# A nanobody against a Clostridium botulinum mobilization protein

The starting design was a nanobody modelled against a helical face and the C-terminal tail of a mobilization protein from Clostridium botulinum. All structures and effects on binding described here came from computer prediction, and none was measured in a laboratory.

Target sequence: MKKTKIEIRLTEVQKEDIKLRAKNKSLKMSEYILNKIYENPESTNDIKDLLRFNIKELLRLKVEYLNQKKECDDANKNKKIENKLVDLDKIITTLTAMLNDEEFNF

Starting nanobody: EVQLVESGGGLVQAGGSLGLSCSASGLSFDFLSMGWYRQAPGKQREFVARISSGGFAIYADTVKGRFTISRDNAKNTVYLQMNSLKPEDTAVYYCSSLDLDFETYWGQGTLVTVSS

The predicted pose of the binder on its target:
Amino acid sequence: MKKTKIEIRLTEVQKEDIKLRAKNKSLKMSEYILNKIYENPESTNDIKDLLRFNIKELLRLKVEYLNQKKECDDANKNKKIENKLVDLDKIITTLTAMLNDEEFNF
Amino acid sequence: EVQLVESGGGLVQAGGSLGLSCSASGLSFDFLSMGWYRQAPGKQREFVARISSGGFAIYADTVKGRFTISRDNAKNTVYLQMNSLKPEDTAVYYCSSLDLDFETYWGQGTLVTVSS
Repeated sequence: MKKTKIEIRLTEVQKEDIKLRAKNKSLKMSEYILNKIYENPESTNDIKDLLRFNIKELLRLKVEYLNQKKECDDANKNKKIENKLVDLDKIITTLTAMLNDEEFNF
Repeated sequence: EVQLVESGGGLVQAGGSLGLSCSASGLSFDFLSMGWYRQAPGKQREFVARISSGGFAIYADTVKGRFTISRDNAKNTVYLQMNSLKPEDTAVYYCSSLDLDFETYWGQGTLVTVSS
């Protein structure tokens, strides 16, 4: 049985980010969006919220670099992008460990 | 739906080695990271190792130098190679994944017993 529709205008970056997040959960974009709209508001925890915010911003940047790498046919430029992805992975992993209260030393 | 299945647990002598694996199944996903935790009887679950999708790894101090986490993205599989095992490494080992919305998934666990 069909449901009603809404249309939402997005930037290209927003669309690709939502598409990736939905795919990660094996959902259509519409299902993912609805799940986010109807989930309960998260309580404020300034440190954990700050970590989640920064990880989300770094993930957006990672998606941008992955798209650039996918479209790049220059070996030198591709290696430069890969080096940035390596650095980004280290930062994201460090912040993720902090979010999960995982103790480690480099 | 994400399913994580650990394997490779068993009985091993102190000083020995054991390799664990964890297969992720379901539709293909990019995970933020994959990890290993362990829980000894009567104790809190503790962090063992984490690896990013790009292969950057971190380790708890208690296992650093003895354990190696790795992954095979083509097989959606993460591994934990455990060397120089000690009786205090005896635990149920759990594979975990963290998705892009910060939701954590756990496997059923695999028992590792290290005899003296």

Residues are numbered sequentially along each chain, without an antibody numbering scheme. The nanobody's CDR2 lay along the target helix bearing Asp89, Thr93 and Thr96. In CDR3, Phe102 rested against the target's Arg52, Ile55, Lys56 and Leu99. The framework met the tail, where the target's Glu102 accepted a hydrogen bond from the binder's Tyr37 and formed a salt bridge with Arg50 of CDR2.

Each variant was built on, and compared with, the best design so far, called the template.

## CDR3 and the end of the helix

The first variant had glutamine in place of Leu98, a CDR3 residue that only grazed the target's Thr96 and Asn100. It ranked better and became the template. Gln98 formed a hydrogen bond with Asn100, so an amide probably suited this polar spot better than a hydrocarbon side chain.

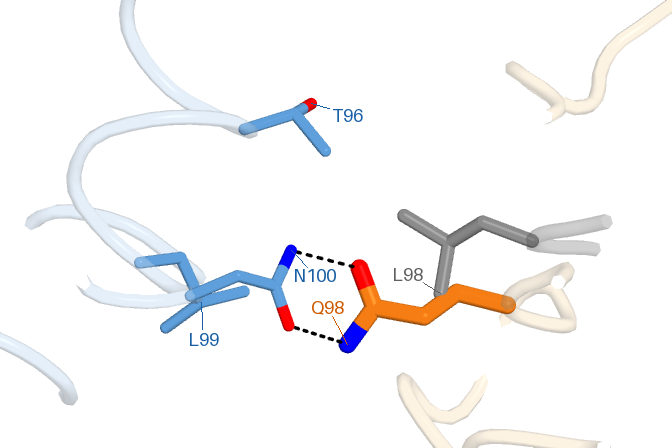
Glutamine in place of Leu98 near the target's Thr96, Leu99 and Asn100, with the old side chain gray, the new one orange and target residues blue. Here and below, any dashes link polar atoms that lie close in one sampled model; a bond that most other predictions lack is treated as absent in the text.

## CDR2 and the neighboring loops

Next came leucine in place of Ile58, which packed against the target's Thr93 and Phe104. The ranking hardly moved, and the template stayed. Leucine kept the same partners, while the binder's Ser52 came to rest against Thr93. The two isomers appeared to fill this space equally well.

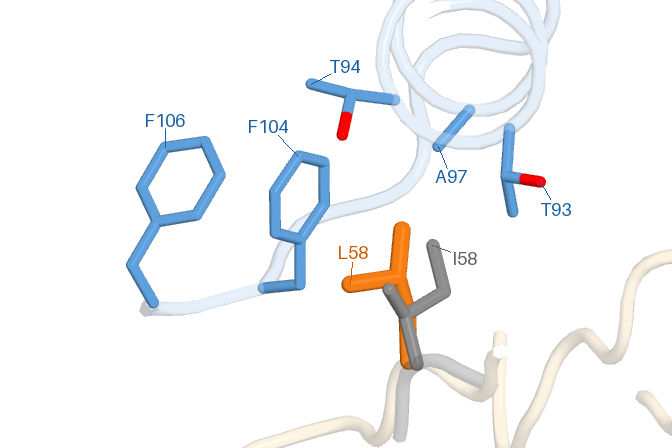
Leucine in place of Ile58, with the target's Thr93, Ala97 and Phe104.

One variant combined lysine in place of Arg50, histidine in place of Ser52 and tyrosine in place of Leu100. Arg50 had lain against the target's Thr96 while pairing with Glu102. Ser52 had been in light contact with the target's Asp89 and Thr93, and Leu100 with its Lys56 and Leu59.

The modelled interaction got weaker. Lys50 kept the salt bridge but left Thr96, His52 pressed on Thr93 and Thr96, and Tyr100 met the target's Leu59. Several other contacts disappeared, including the hydrogen bond from the binder's Asp61 to the target's Asn105. Larger side chains may have disturbed the fit, but no single swap could be blamed.

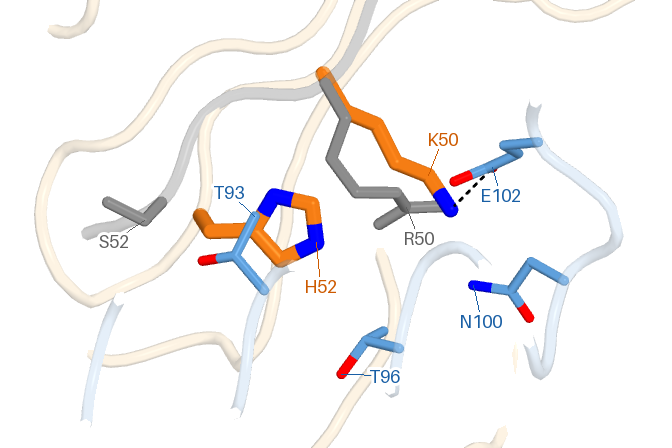
Lysine in place of Arg50 and histidine in place of Ser52, with the target's Thr93, Thr96 and Glu102.

Another put arginine in place of both Ser33 and Ser52, and tryptophan in place of Tyr59. All had been marginal contacts: Ser33 with the target's Thr96, Ser52 with Asp89 and Thr93, and Tyr59 with the tail. The predicted loss was large, and the model could no longer place the nanobody with confidence. Crowding was a plausible cause, since a residue that makes little contact may still have little room.

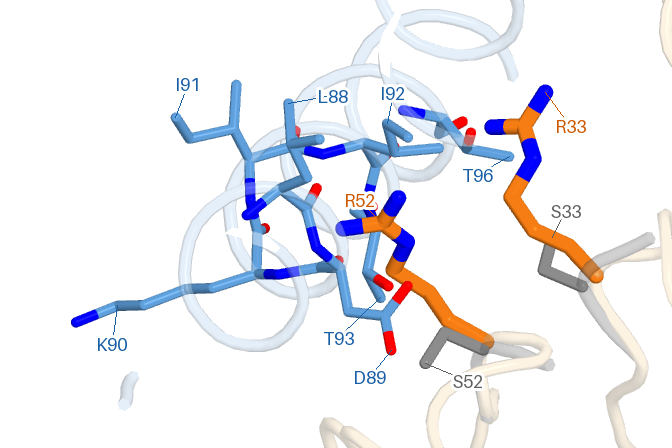
Arginine in place of Ser33 and Ser52, superimposed on the template's pose near the target's Asp89, Thr93 and Thr96.

Serine in place of Asp30 and aspartate in place of Phe31, both in CDR1, were then tried with leucine in place of Ile58. Asp30 had skimmed the target's Lys62, Phe31 had leaned on Val63, and Ile58 on Thr93 and Phe104. This combination was predicted to strengthen binding, and all three swaps entered the template.

Ser30 now brushed the target's Leu20 and Asn24, Asp31 had no stable partner, and Leu58 kept the isoleucine's contacts. In CDR3, Asp99 gained a salt bridge to the target's Lys25 and Leu100 settled against Arg21, although the binder's Ser53 lost its hydrogen bond to Lys62. Because leucine alone had made no difference, the CDR1 swaps probably mattered, perhaps by letting the loops resettle.

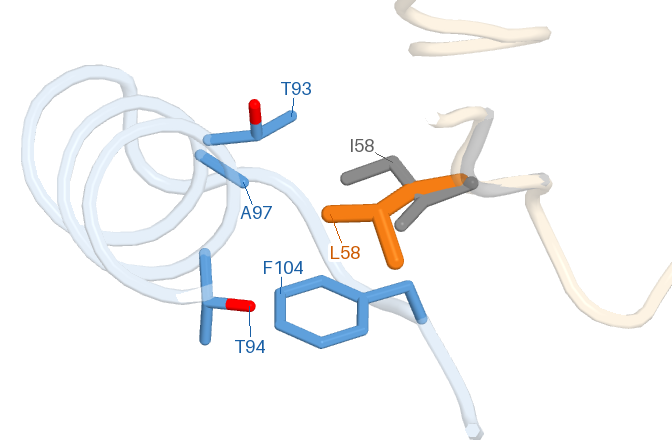
Leucine in place of Ile58, beside the target's Thr93, Thr94 and Phe104.

Phenylalanine in place of Leu58 brought a ring to the contact with the target's Thr93 and Phe104. The variant ranked far worse and had no reliable docked position. A space that accepted either leucine or isoleucine was probably too tight for a rigid aromatic group.

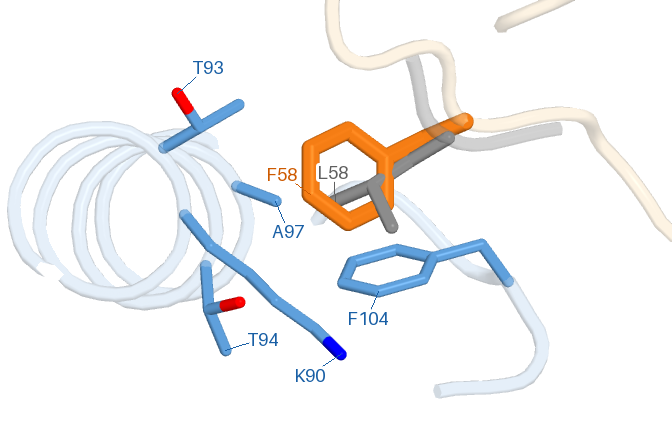
Phenylalanine in place of Leu58, with the target's Thr93, Ala97 and Phe104.

In CDR1, glutamine in place of Leu27 altered a residue that just reached the target's Asn24. The swap was computed to be unfavorable. Gln27 made no lasting contact, but so small a difference at the interface did not explain the result.

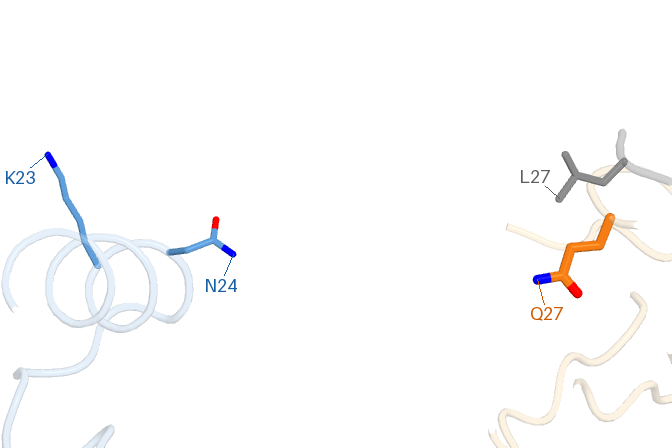
Glutamine in place of Leu27, near the target's Lys23 and Asn24.

## Where CDR2 meets Asp89

Glycine in place of Ser52 removed a side chain that, in this template, hydrogen-bonded to the target's Asp89 and packed against Thr93. The result was a predicted gain, and glycine was carried forward.

Gly52 itself made only faint contact. However, the backbone of the binder's Ser53 and Gly54 now hydrogen-bonded to Asp89, and Ser53 recovered its bond to the target's Lys62. Removing the side chain probably let the loop settle so that its backbone could engage the carboxylate.

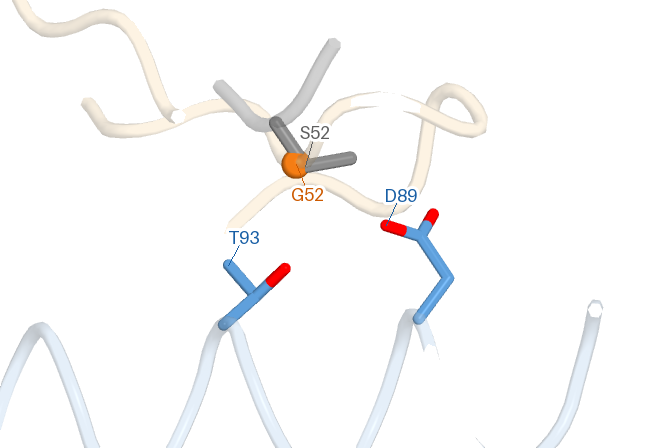
Glycine in place of Ser52, with the target's Asp89 and Thr93.

Histidine in place of Gly52 then put a ring at this point of light contact with Asp89 and Thr93. The modelled interaction became much weaker. His52 packed against the target's Ile92 and Thr93, but the binder's Ser53 lost its backbone bond to Asp89 and its Arg50 came away from Thr93. The ring seemed to act as a wedge, making contacts at its neighbors' expense.

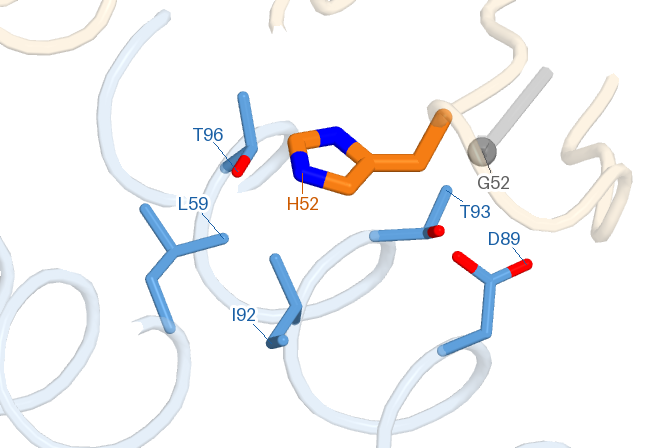
Histidine in place of Gly52, among the target's Asp89, Ile92, Thr93 and Thr96.

## The Ile55–Leu99 patch and the CDR2 surface

CDR3 next received leucine in place of Phe102, whose ring lay against the target's Arg52, Ile55, Lys56 and Leu99. A large predicted loss followed. Leucine reached the same residues, so the list of partners did not account for it. Possibly the broad, flat ring covered this patch, including the hydrocarbon stems of arginine and lysine, more completely.

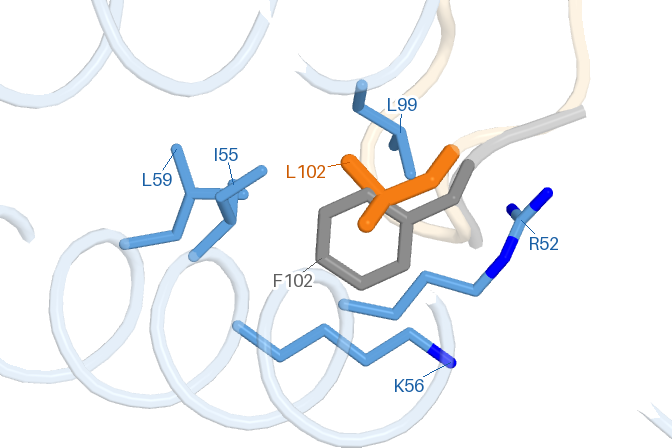
Leucine in place of Phe102, with the target's Arg52, Ile55, Lys56 and Leu99.

Phenylalanine in place of Tyr59 took the hydroxyl off a residue that only skirted the target's Glu103, Phe104 and Asn105. Predicted binding was essentially unchanged, and tyrosine stayed. The same faint contacts remained, suggesting that the hydroxyl contributed little.

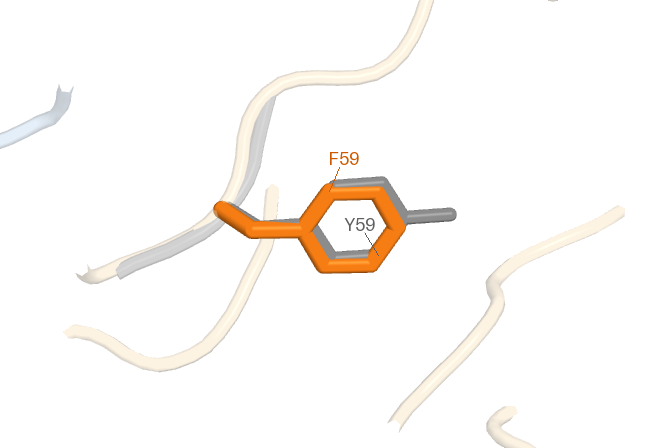
Phenylalanine in place of Tyr59, with no target residue near enough to be drawn.

A further variant carried methionine in place of Ser53, alanine in place of Leu58 and tyrosine in place of Phe102. Ser53 had bonded to the target's Lys62 and Asp89, Leu58 had covered Thr93 and Phe104, and Phe102 had occupied the Ile55–Leu99 patch. Together they were computed to be strongly unfavorable.

Met53 kept the backbone bond to Asp89 and met the target's Leu59, but gave up Lys62. Ala58 no longer reached Thr93. Tyr102 hydrogen-bonded to the backbone of the target's Arg52 but lost Lys56. Each swap sacrificed a contact, so any of them could have contributed.

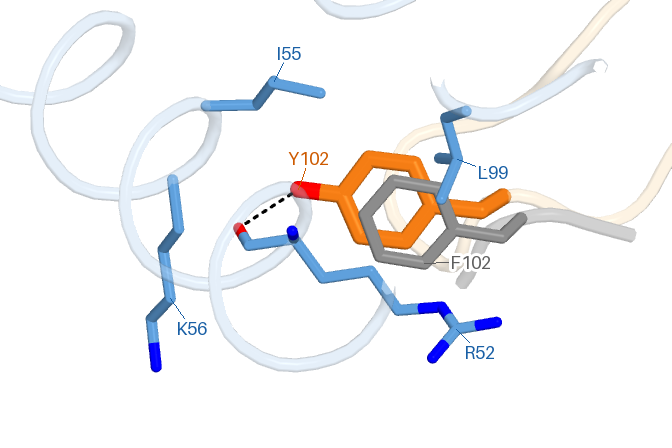
Tyrosine in place of Phe102, beside the target's Arg52, Ile55, Lys56 and Leu99.

Aspartate in place of Ser33, leucine in place of Gly52 and arginine in place of Phe56 came together. Ser33 and Gly52 had sat lightly against the target helix, while Phe56 had packed on its Asp89, Lys90 and Thr93 and bonded to Asp89 through the backbone. The variant ranked far worse, with no dependable binding orientation. Bulk at binder position 52 was one suspect, and a positive charge beside the target's Lys90 was another.

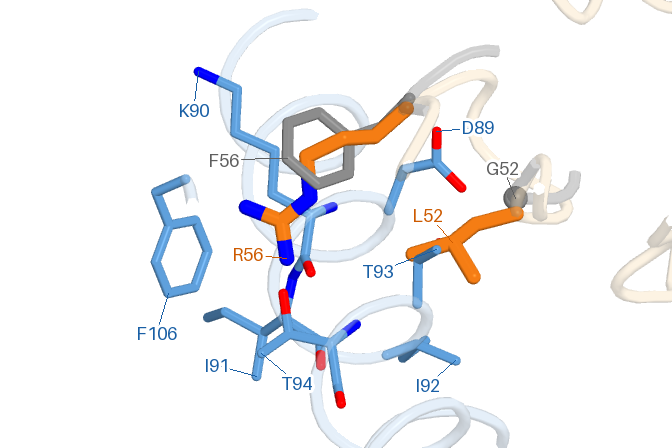
Leucine in place of Gly52 and arginine in place of Phe56, superimposed on the template's pose near the target's Asp89, Lys90 and Thr93.

## CDR2 along the helix face

Histidine in place of Gly54 added a side chain where the backbone bonded to the target's Asp89. The variant ranked level with the template and was not adopted. His54 preserved that bond and packed against the target's Leu85 and Asp89. The binder's Ser53 gained a hydrogen bond to Asp89, while its Arg50 lost packing against the target's Glu102. There appeared to be room here, with little net benefit from filling it.

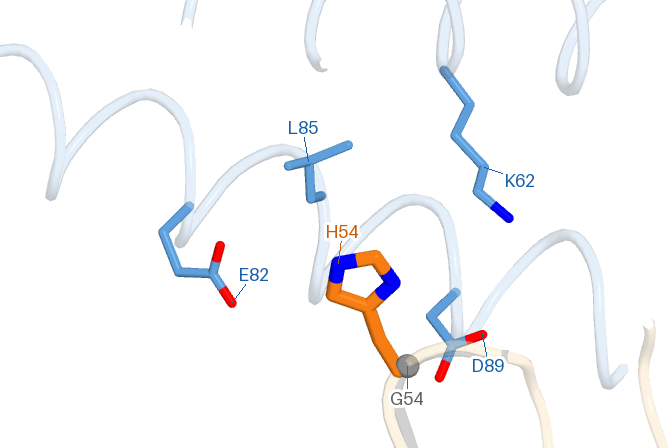
Histidine in place of Gly54, with the target's Lys62, Leu85 and Asp89.

With tyrosine in place of Phe56, the ring lying on the target's Asp89, Lys90 and Thr93 acquired a hydroxyl. This brought neither a predicted gain nor a loss, so phenylalanine remained. The packing and backbone bond persisted, and the hydroxyl apparently found no partner.

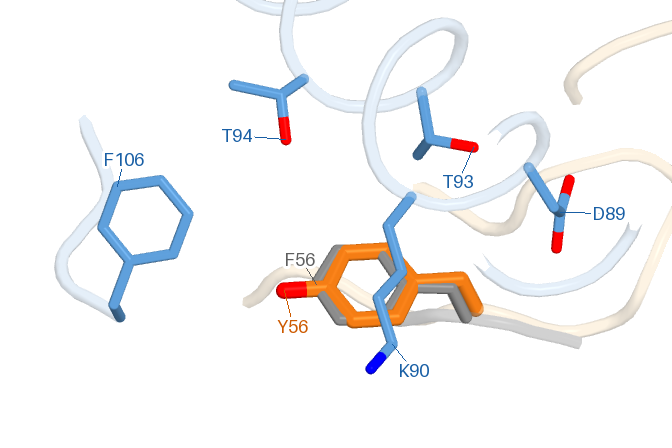
Tyrosine in place of Phe56, with the target's Asp89, Lys90 and Thr93.

Tryptophan in place of Arg50 replaced a side chain that stretched across the target's Thr93, Thr96 and Ala97 to pair with Glu102. It was predicted to weaken binding severely, and no convincing complex emerged. Tryptophan could not form the salt bridge and was probably too wide for the path that arginine followed.

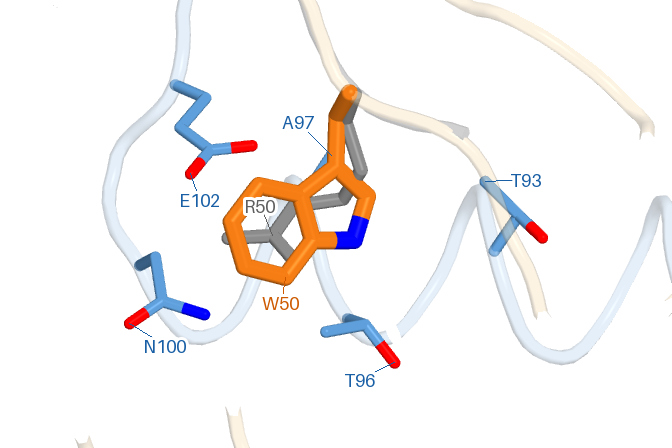
Tryptophan in place of Arg50, superimposed on the template's pose near the target's Thr93, Thr96, Ala97 and Glu102.

The next variant had glutamate in place of Ser33, alanine in place of Gly52 and methionine in place of Phe102. Ser33 had grazed the target's Thr96, Gly52 had grazed Asp89 and Thr93, and Phe102 had covered the Ile55–Leu99 patch. The modelled interaction got far weaker.

Glu33 hydrogen-bonded to Thr93, Ala52 met Asp89, and Met102 traded the target's Leu99 for its Leu59. The whole nanobody shifted, pulling its Tyr37 and Phe47 off the target's Glu102. The new contacts probably could not compensate, though the swap responsible was not isolated.

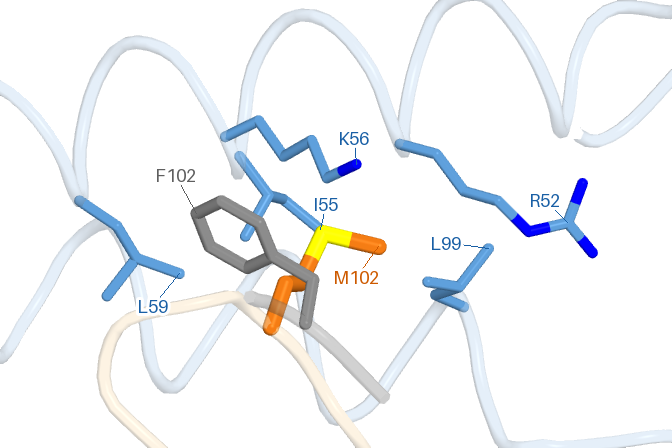
Methionine in place of Phe102, with the target's Arg52, Ile55, Lys56, Leu59 and Leu99.

Serine in place of Leu58 put a small polar group at the contact with the target's Thr93 and Phe104. This ranked much worse. Ser58 made no consistent contact, and new CDR1 contacts with the target's Leu20, Asn24 and Ile55 did not make up for it. Alongside the earlier variants, this suggested a need for a medium-sized aliphatic side chain.

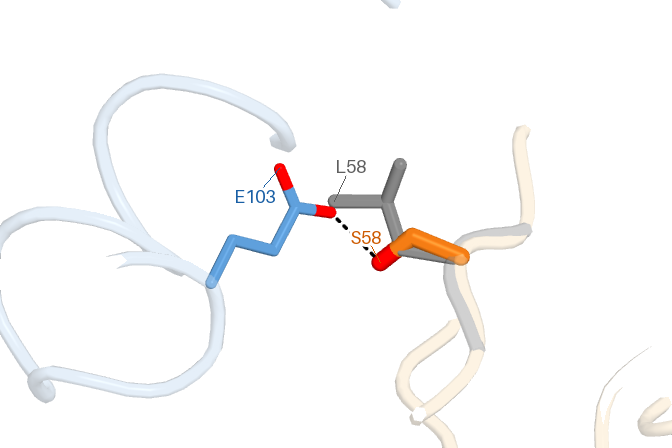
Serine in place of Leu58, with the target's Glu103.

Lysine in place of Gly55 changed another residue whose backbone bonded to the target's Asp89. The computed effect was neutral, and glycine stayed. The backbone bond survived, but lysine formed no salt bridge, probably because it pointed toward solvent.

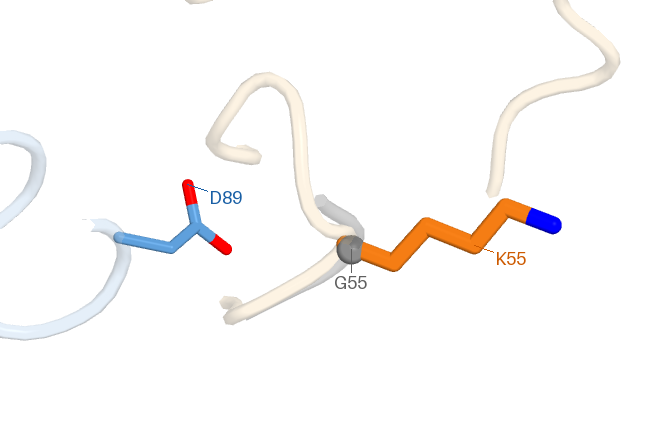
Lysine in place of Gly55, near the target's Asp89.

## What the predictions favored at this target

The best design was the template carrying Ser30, Asp31, Gly52, Leu58 and Gln98. It ranked far better than the starting nanobody, and its interface was predicted with confidence.

Final nanobody: EVQLVESGGGLVQAGGSLGLSCSASGLSFSDLSMGWYRQAPGKQREFVARIGSGGFALYADTVKGRFTISRDNAKNTVYLQMNSLKPEDTAVYYCSSQDLDFETYWGQGTLVTVSS

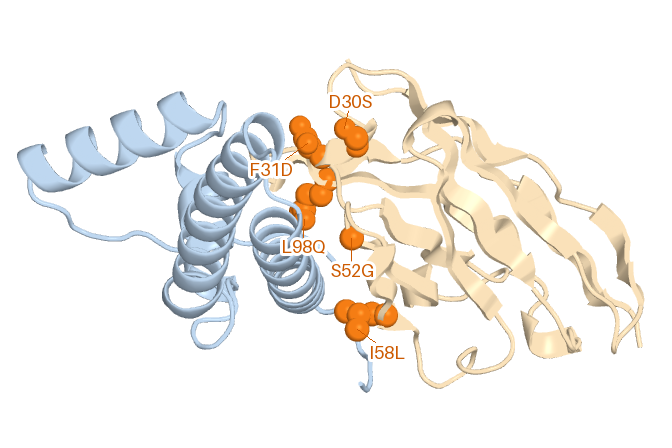
The final complex, with the target pale blue, the nanobody pale orange and the side chains that differ from the start as orange spheres.

The predictions favored a CDR2 that lay close to the target helix. Glycine did best at binder position 52, with the backbone of residues 53 to 56 bonding to the target's Asp89 and Ser53 reaching its Lys62. Binder positions 54 and 55 tolerated histidine and lysine, respectively, and position 56 accepted phenylalanine or tyrosine.

For packing, the predictions favored leucine or isoleucine at binder position 58, against the target's Thr93 and Phe104, and phenylalanine at binder position 102, on the Ile55–Leu99 patch. The preferred polar partners were glutamine at binder position 98 for the target's Asn100 and arginine at position 50 for its Glu102. The framework's Tyr37, Phe47, Asp61 and Lys64 also held the tail, although they were never varied.

The predictions argued against bulk at binder position 52, an aromatic or small polar residue at 58, tryptophan at 50, leucine at 102 and glutamine at 27. Charged residues at binder position 33 also appeared only in poorly ranked variants, but always alongside other swaps.